# Swaps in a minibinder against a DUF1801 domain protein

The target is a DUF1801 domain-containing protein from Paludibaculum.

Target sequence: MDKSTKSKSAVTSGSSAKPGSVEQWVARLSPEQQAIFAEVRDTVAQQAPAAAVLIKWGHPIWDSGGPFILFKPATHHVTLGFWHGTALPDPEGLLEGEGGSVRHIKLRVPGDLRKFPVDQWIQKVLALNAEVGDASKRK

Starting binder sequence: ESPAKPFLYLSLSDIMDEDEEKGKQAEKLAKELLKKGLNKKAAKKFNEKLKKKGLDEYMKIIDEVIEELKN

In silico complex, binder last:
């Protein structure tokens, strides 16, 4: 681990952008939340094998052609946020949120992720990320 | 758009679930911050307003955003 918060911190160096940073971050969660994280990680790996995960604003964010999932622990649940949330197929109204285009679900215990069509949502958000990139080239 | 917007909206939702009155106050202040743009000076001034209003949970969120802006 070579990243450092050099002369400002004087004492030690730290890094939040390396692969070990995500593992270190996850290790600080409760065992229950670690299990929820593992389920999300495995689902993303199946649906978006090229996606990277990094720590941003102190939280894991998955990125493939742009950010698409944010993992945010709260007091009594994990909030799982989706970019392009307003465009995701949601006939049962499972997505929550107001303002902007991000929507979210709440995961309270391991296994809750299976109650949501997250595989469909990941595929849609990946398609939107690819389309936005293409559209940004056209004026 | 800035990834900071999604983070603020998700954090606001968590506050609203725990305390609707604080969530509404935090939403108003977050809209003001977003109109002025996220920068370190504005964010620090904004945290002072949050502290005065007893919105300490939201201060923690903004402190994390400020730390990311330093990088």
């Amino acid at each position: 681990m070579d990243k450092s918060t050099k002369s400002k911190s004087a004492v030690t160096s730290g890094s939040s952008a390396k692969p070990g940073s995500v593992e270190q971050w996850v290790a600080r969660l409760s065992p229950e939340q670690q299990a929820i994280f593992a389920e999300v990680r495995d689902t993303v790996a199946q649906q978006a094998p090229a996606a990277a995960v990094l720590i941003k604003w102190g939280h894991p964010i998955w990125d493939s052609g742009g950010p698409f999932i944010l993992f945010k622990p709260a007091t009594h649940h994990v909030t799982l946020g989706f970019w392009h949330g307003t465009a995701l197929p949601d006939p049962e109204g499972l997505l929550e949120g107001e303002g902007g285009s991000v929507r979210h679900i709440k995961l309270r215990v391991p296994g809750d992720l299976r109650k949501f069509p997250v595989d469909q949502w990941i595929q849609k958000v990946l398609a939107l990320n690819a389309e936005v990139g293409d559209a940004s080239k056209r004026k | 758009e800035s990834p900071a917007k999604p983070f603020l909206y998700l954090s606001l939702s968590d506050i609203m679930d725990e305390d609707e009155e604080k969530g509404k106050q935090a939403e108003k202040l977050a809209k003001e911050l977003l109109k002025k743009g996220l920068n370190k000076k504005a964010a620090k001034k904004f945290n002072e307003k949050l502290k005065k209003k007893g919105l300490d949970e939201y201060m923690k969120i903004i402190d994390e955003v400020i730390e990311e802006l330093k990088n």

All structures and outcomes here come from a prediction model rather than from measurement, and real binding may differ.

1. Q: The starting binder is the first working design. In its helix 1, Y9 rests on target G99, while D14 forms a salt bridge with target K72, hydrogen-bonds to H77 and T79, and touches A74. In binder helix 4, E68 lies against target K56 and W57. What do Y9F, D14V and E68R do together? A: The mutant is predicted to bind worse, and the model cannot place it reliably. Valine cannot make the polar contacts of D14, and arginine may be repelled by target K56, but neither effect is isolated.

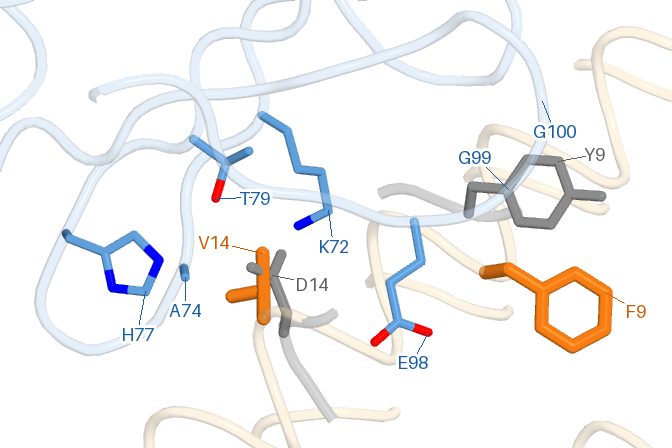
Binder swaps D14V and Y9F near target K72, H77, T79 and G99, with old side chains in gray, new ones in orange and target residues in blue. These views use one predicted model apiece and draw its polar contacts as dashes; some don't hold up in repeat predictions, and the text doesn't count them.

2. Q: In binder helix 1, P3 grazes target W57 and W83, and E18 hydrogen-bonds to target T75. How does P3V with E18D fare? A: It comes out behind in the prediction, with no dependable pose. Valine frees the backbone from proline's ring and aspartate shortens the acid's reach, but the contacts do not explain the result.

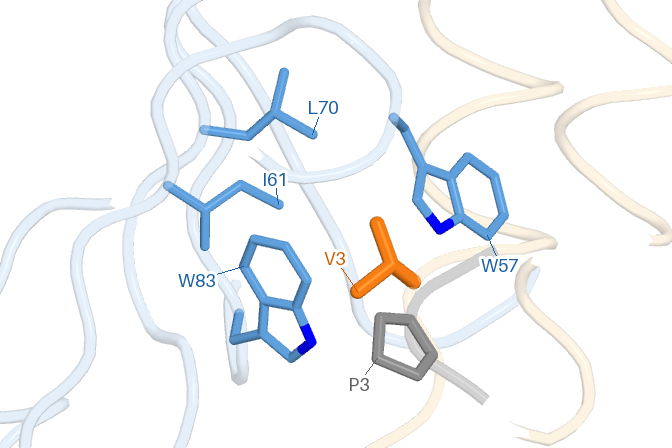
Binder swap P3V beside target W57, I61, L70 and W83.

3. Q: Binder A4, in helix 1, sits against target W57. What happens when A4K joins E18D and E68R, at the binder positions that meet target T75 and K56/W57, respectively? A: Predicted affinity is lower, and the binding mode is uncertain. Long, positive side chains may be poorly suited to the area around target W57 and K56.

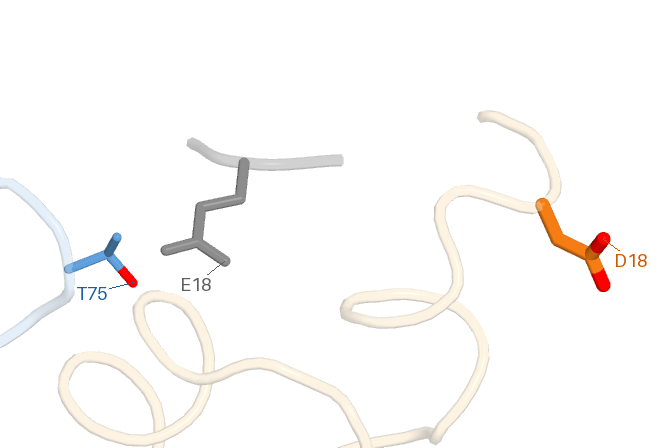
Binder swap E18D near target T75, with the mutant overlaid on the earlier pose.

4. Q: Binder K45, in helix 3, has no lasting contact with the target, and P3 only brushes target W57 and W83. What is the effect of P3V with K45E? A: The pair is predicted to be tolerated, with about the same outcome as the working design, which stays in place. Neither old residue contributes much contact, which may explain this, though the mutant's pose is uncertain.

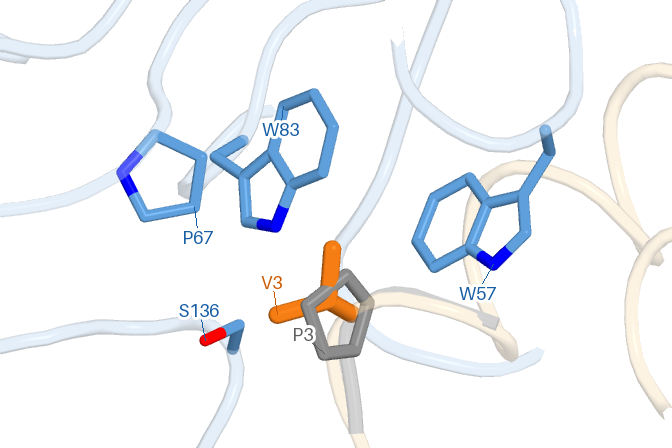
Binder swap P3V with target W57, P67, W83 and S136.

5. Q: Binder F7, in helix 1, nestles among target W57, H59, L70 and K72, and binder Y9 covers target G99. How do F7M and Y9N compare with these aromatic residues? A: The predicted effect is negative, and no clear pose emerges. Flexible methionine and small, polar asparagine may together give up too much packing surface.

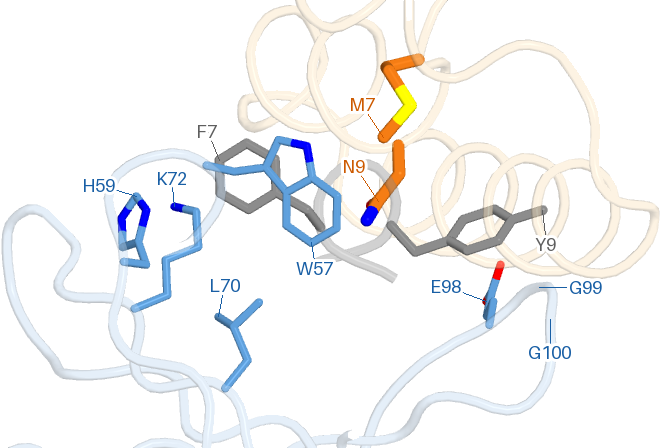
Binder swaps F7M and Y9N, overlaid on the earlier pose, near target W57, H59, L70 and G99.

6. Q: Binder L10, in helix 1, lies on target L70, G81, V102 and H104. What follows from L10R combined with P3A and E68Q, at binder positions that both border target W57? A: The combination is predicted to be damaging, and its placement is unreliable. Arginine would bring a charge onto a largely nonpolar patch, a plausible cost that cannot be separated from the other swaps.

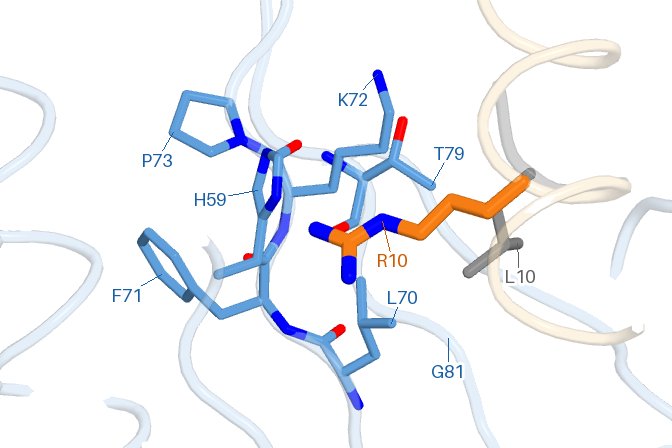
Binder swap L10R, overlaid on the earlier pose, among target H59, L70, K72, T79 and G81.

7. Q: Binder S11, in helix 1, just reaches target K72, while E64 and V65 in binder helix 4 both lean on target W57. What do S11D, E64L and V65F bring? A: The mutant falls behind in the prediction, without a trustworthy pose. An acid near lysine and greasy groups near tryptophan look compatible, so simple chemical matching does not explain this. The fit around target W57 may be sensitive to shape.

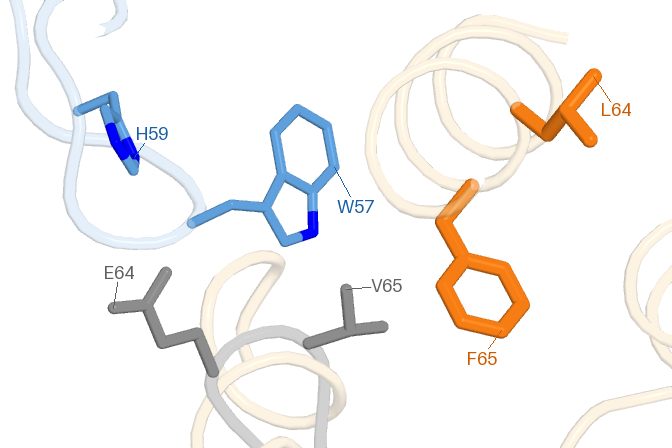
Binder swaps E64L and V65F, overlaid on the earlier pose, beside target W57 and H59.

8. Q: In binder helix 1, D17 forms a salt bridge with target K106, and S11 skims target K72. How does S11G with D17R turn out? A: It is predicted to bind worse, with no settled position on the target. Arginine would replace attraction to K106 with repulsion, and glycine tends to loosen a helix. Either could contribute.

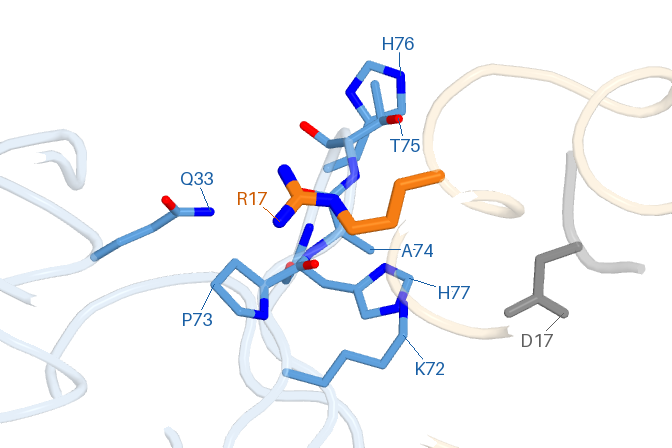
Binder swap D17R, overlaid on the earlier pose, near target K72, T75, H76 and H77.

9. Q: Binder Y9 rests on target G99, whereas E27 in binder helix 2 makes no persistent contact. What is predicted for Y9L with E27M? A: Predicted affinity is lower, and the pose is in doubt. A flat ring may cover the target's glycine-rich loop better than branched leucine does, although E27M could also matter.

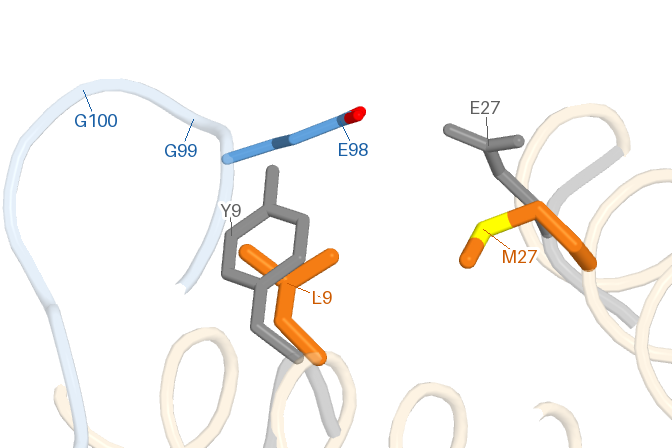
Binder swaps Y9L and E27M near target E98, G99 and G100.

10. Q: What about Y9M with E18G, replacing the binder's ring on target G99 and its hydrogen bond to target T75? A: The predicted effect is negative, again with no reliable pose. Glycine has no side chain to reach T75. Phenylalanine, asparagine, leucine and methionine at binder position 9 have all appeared in losing mutants, suggesting that tyrosine itself suits the site, but each came with other swaps.

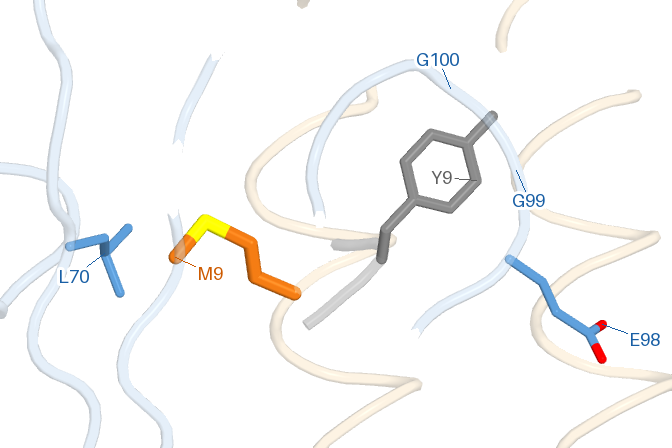
Binder swap Y9M, overlaid on the earlier pose, with target L70, E98, G99 and G100.

11. Q: Binder P6, in helix 1, touches target W83 and V102, and binder E18 hydrogen-bonds to target T75. How does P6M with E18D perform? A: It comes out far ahead in the prediction and becomes the working design. M6 keeps the proline's partners and also reaches target W57, while D18 bonds to target H76. Binder E1 gains hydrogen bonds to the target backbone at G100 and S101. Binder A4 leaves target W57, and binder L10 leaves target L70 and V102. The long, pliable methionine plausibly fills the nonpolar surface better. E18D also appeared in losing mutants, which points toward P6M, but neither swap is tested alone.

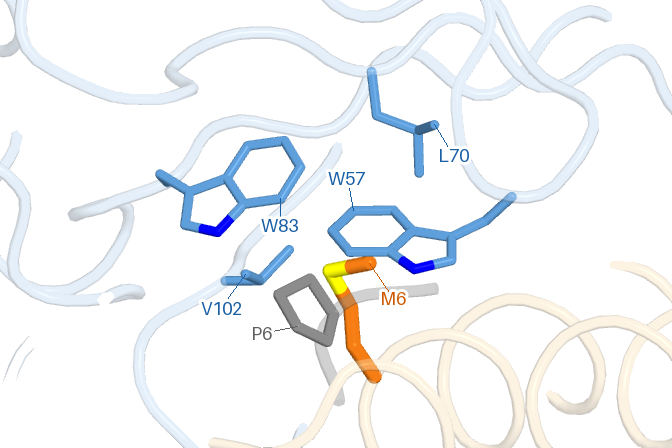
Binder swap P6M among target W57, L70, W83 and V102.

12. Q: Binder E1, in the N-terminal loop, now hydrogen-bonds to the target backbone from G100 to V102. Binder F7 sits among target W57, H59, L70 and K72, and binder L10 touches target K72 and H104. What do E1L, F7K and L10F do? A: Predicted affinity is far lower, and the model finds no convincing pose. Leucine's side chain cannot hydrogen-bond, lysine puts a positive charge near target K72, and phenylalanine may crowd position 10. Any of these could be responsible.

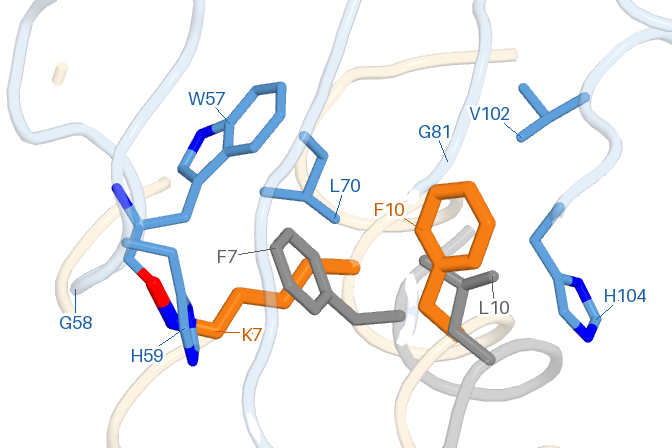
Binder swaps L10F and F7K near target W57, H59, L70, V102 and H104.

13. Q: Binder E20 is in helix 2, and K60 and I62 are in the loop before helix 4. None holds a steady contact with the target. What comes of E20K, K60E and I62P? A: The set is predicted to be advantageous and is carried forward. K20 and E60 still make no lasting contact, and P62 only grazes target W57. Elsewhere, binder E64 gains a hydrogen bond to the W57 backbone and packs against that residue, and the backbone of binder S13 bonds to target K106. Binder D17 loses a bond to target H77. The benefit may be indirect, perhaps from proline stiffening the loop and positioning helix 4.

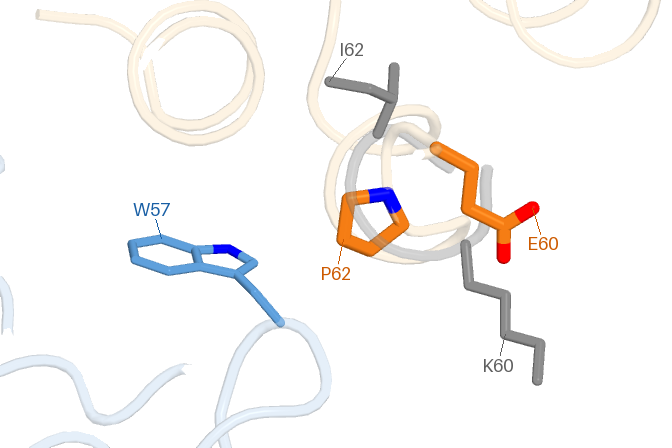
Binder swaps I62P and K60E near target W57, with the earlier binder overlaid on the mutant's pose.

14. Q: Binder S13, in helix 1, hydrogen-bonds to target H104 and K106. Binder E64 touches target K56 and W57 and bonds to the backbone of W57 and G58, while binder V65 rests on W57. How do S13E, E64W and V65Y fare? A: The mutant is predicted to bind far worse. E13 forms a salt bridge with target K106, but loses the hydrogen bond to H104 and sits near the like-charged target E96. W64 gives up the backbone bonds and lies on target A17, K18, P19, I55 and G58. Y65 packs against target K56 and W57 and hydrogen-bonds to the latter. The added surface apparently fails to make up for lost hydrogen bonds and charge repulsion.

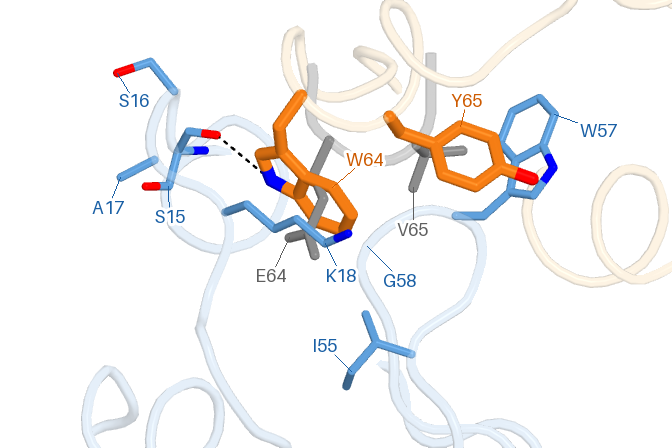
Binder swaps E64W and V65Y near target A17, K18, I55, W57 and G58, with the earlier binder overlaid on the mutant's pose.

15. Q: In the working design, binder F7 contacts target W57, H59 and L70, and binder K45 has no steady partner. What is the effect of F7L with K45E? A: Predicted affinity is higher, and this mutant becomes the working design. L7 keeps target H59 and L70 but leaves W57, binder L10 gains contact with target G81, and E45 stays out of the interface. Compact, nonpolar leucine may let the helix settle more snugly, where methionine and lysine appeared only in losing combinations. K45E made little difference alongside P3V, which hints at F7L as the cause without isolating it.

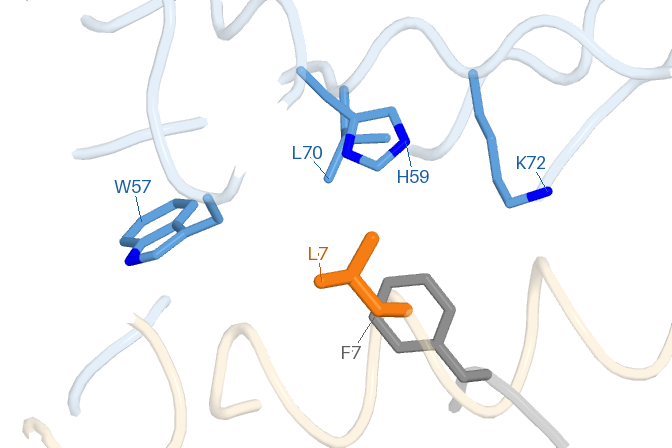
Binder swap F7L with target W57, H59, L70 and K72.

16. Q: Binder D17 now forms salt bridges with target K106 and R108. Binder E64 touches and hydrogen-bonds to target S15 and W57, while E57, in a binder loop, has no regular partner. What happens with D17N, E57L and E64K? A: The swaps are predicted to be highly damaging, and the pose shifts. N17 hydrogen-bonds to target H77 and R108 but cannot form salt bridges. Neither K64 nor L57 holds a contact, and binder E1 loses its links to target W83, V102 and A135. Removing the acids at 17 and 64 probably weakens the hold of both helices.

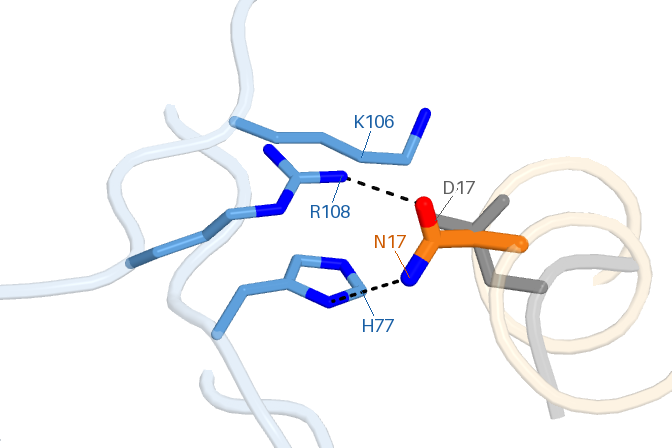
Binder swap D17N beside target H77, K106 and R108.

17. Q: At the binder's N-terminus, E1 lies along target G100 to V102, bonds to the S101 backbone, and uses its own backbone to bond to target W83, A135 and R138. Binder S2 lightly touches target W83, S136 and R138. How does E1Q with S2N compare? A: It comes out behind in the prediction. Neither new residue keeps a stable contact. Binder M6 trades target G81 and F82 for W57, and binder L7 loses target L70. Glutamine is about the size of glutamate, so the charge may help seat the terminus, though S2N could also be responsible.

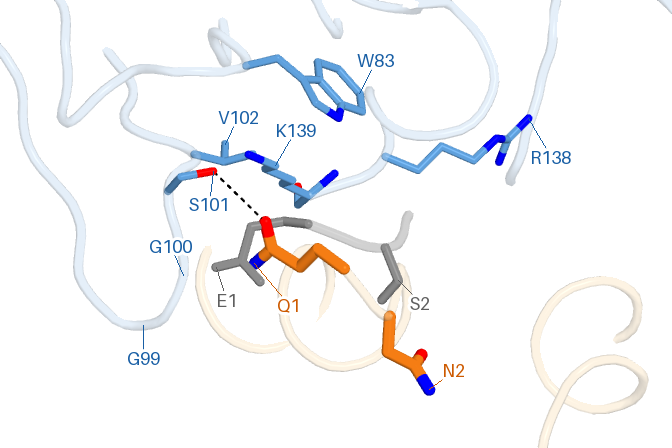
Binder swaps E1Q and S2N near target W83, G100, S101, V102 and R138.

The best design overall is mutant 15, which carries P6M, F7L, E18D, E20K, K45E, K60E and I62P. It is predicted to bind far better than the starting binder, and the model is confident in its interface.

Final binder sequence: ESPAKMLLYLSLSDIMDDDKEKGKQAEKLAKELLKKGLNKKAAKEFNEKLKKKGLDEYMEIPDEVIEELKN

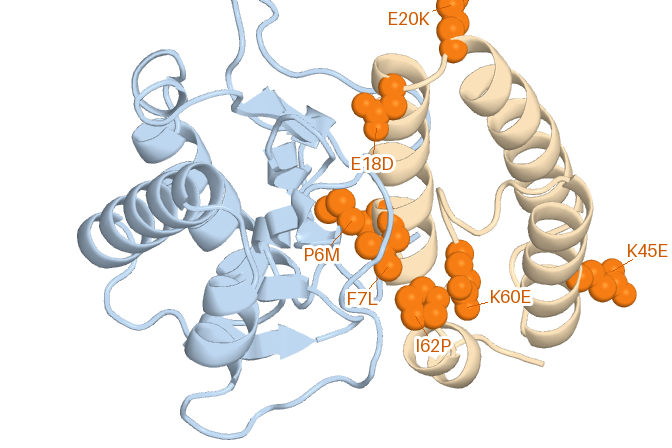
The final complex, with the target in pale blue, the binder in pale orange and side chains that differ from the start as orange spheres.

What does this target want from a binder? The predictions favor a helix that lays aliphatic side chains across the target's strands. Binder M6 covers target L70, G81, F82, W83 and V102, binder L7 meets H59 and L70, and binder L10 meets K72, T79, G81 and H104. Tyrosine at binder position 9 covers the target loop at G99 and G100.

Around this core, the predictions favor small polar and acidic residues. Binder S13 bonds to target H104 and K106, D14 pairs with target K72, D17 with target K106 and R108, and D18 bonds to target T75. Binder E1 secures the N-terminus beside target S101, while binder E64, V65 and E68 gather around target W57, possibly helped by proline at 62.

Since swaps always came in groups, the cautions are inferences. The predictions disfavor positive charge at binder positions 7 and 10, loss of the acids at 1, 14, 17, 64 and 68, replacement of Y9, bulky aromatics at 64 and 65, and an acid at 13 beside target E96.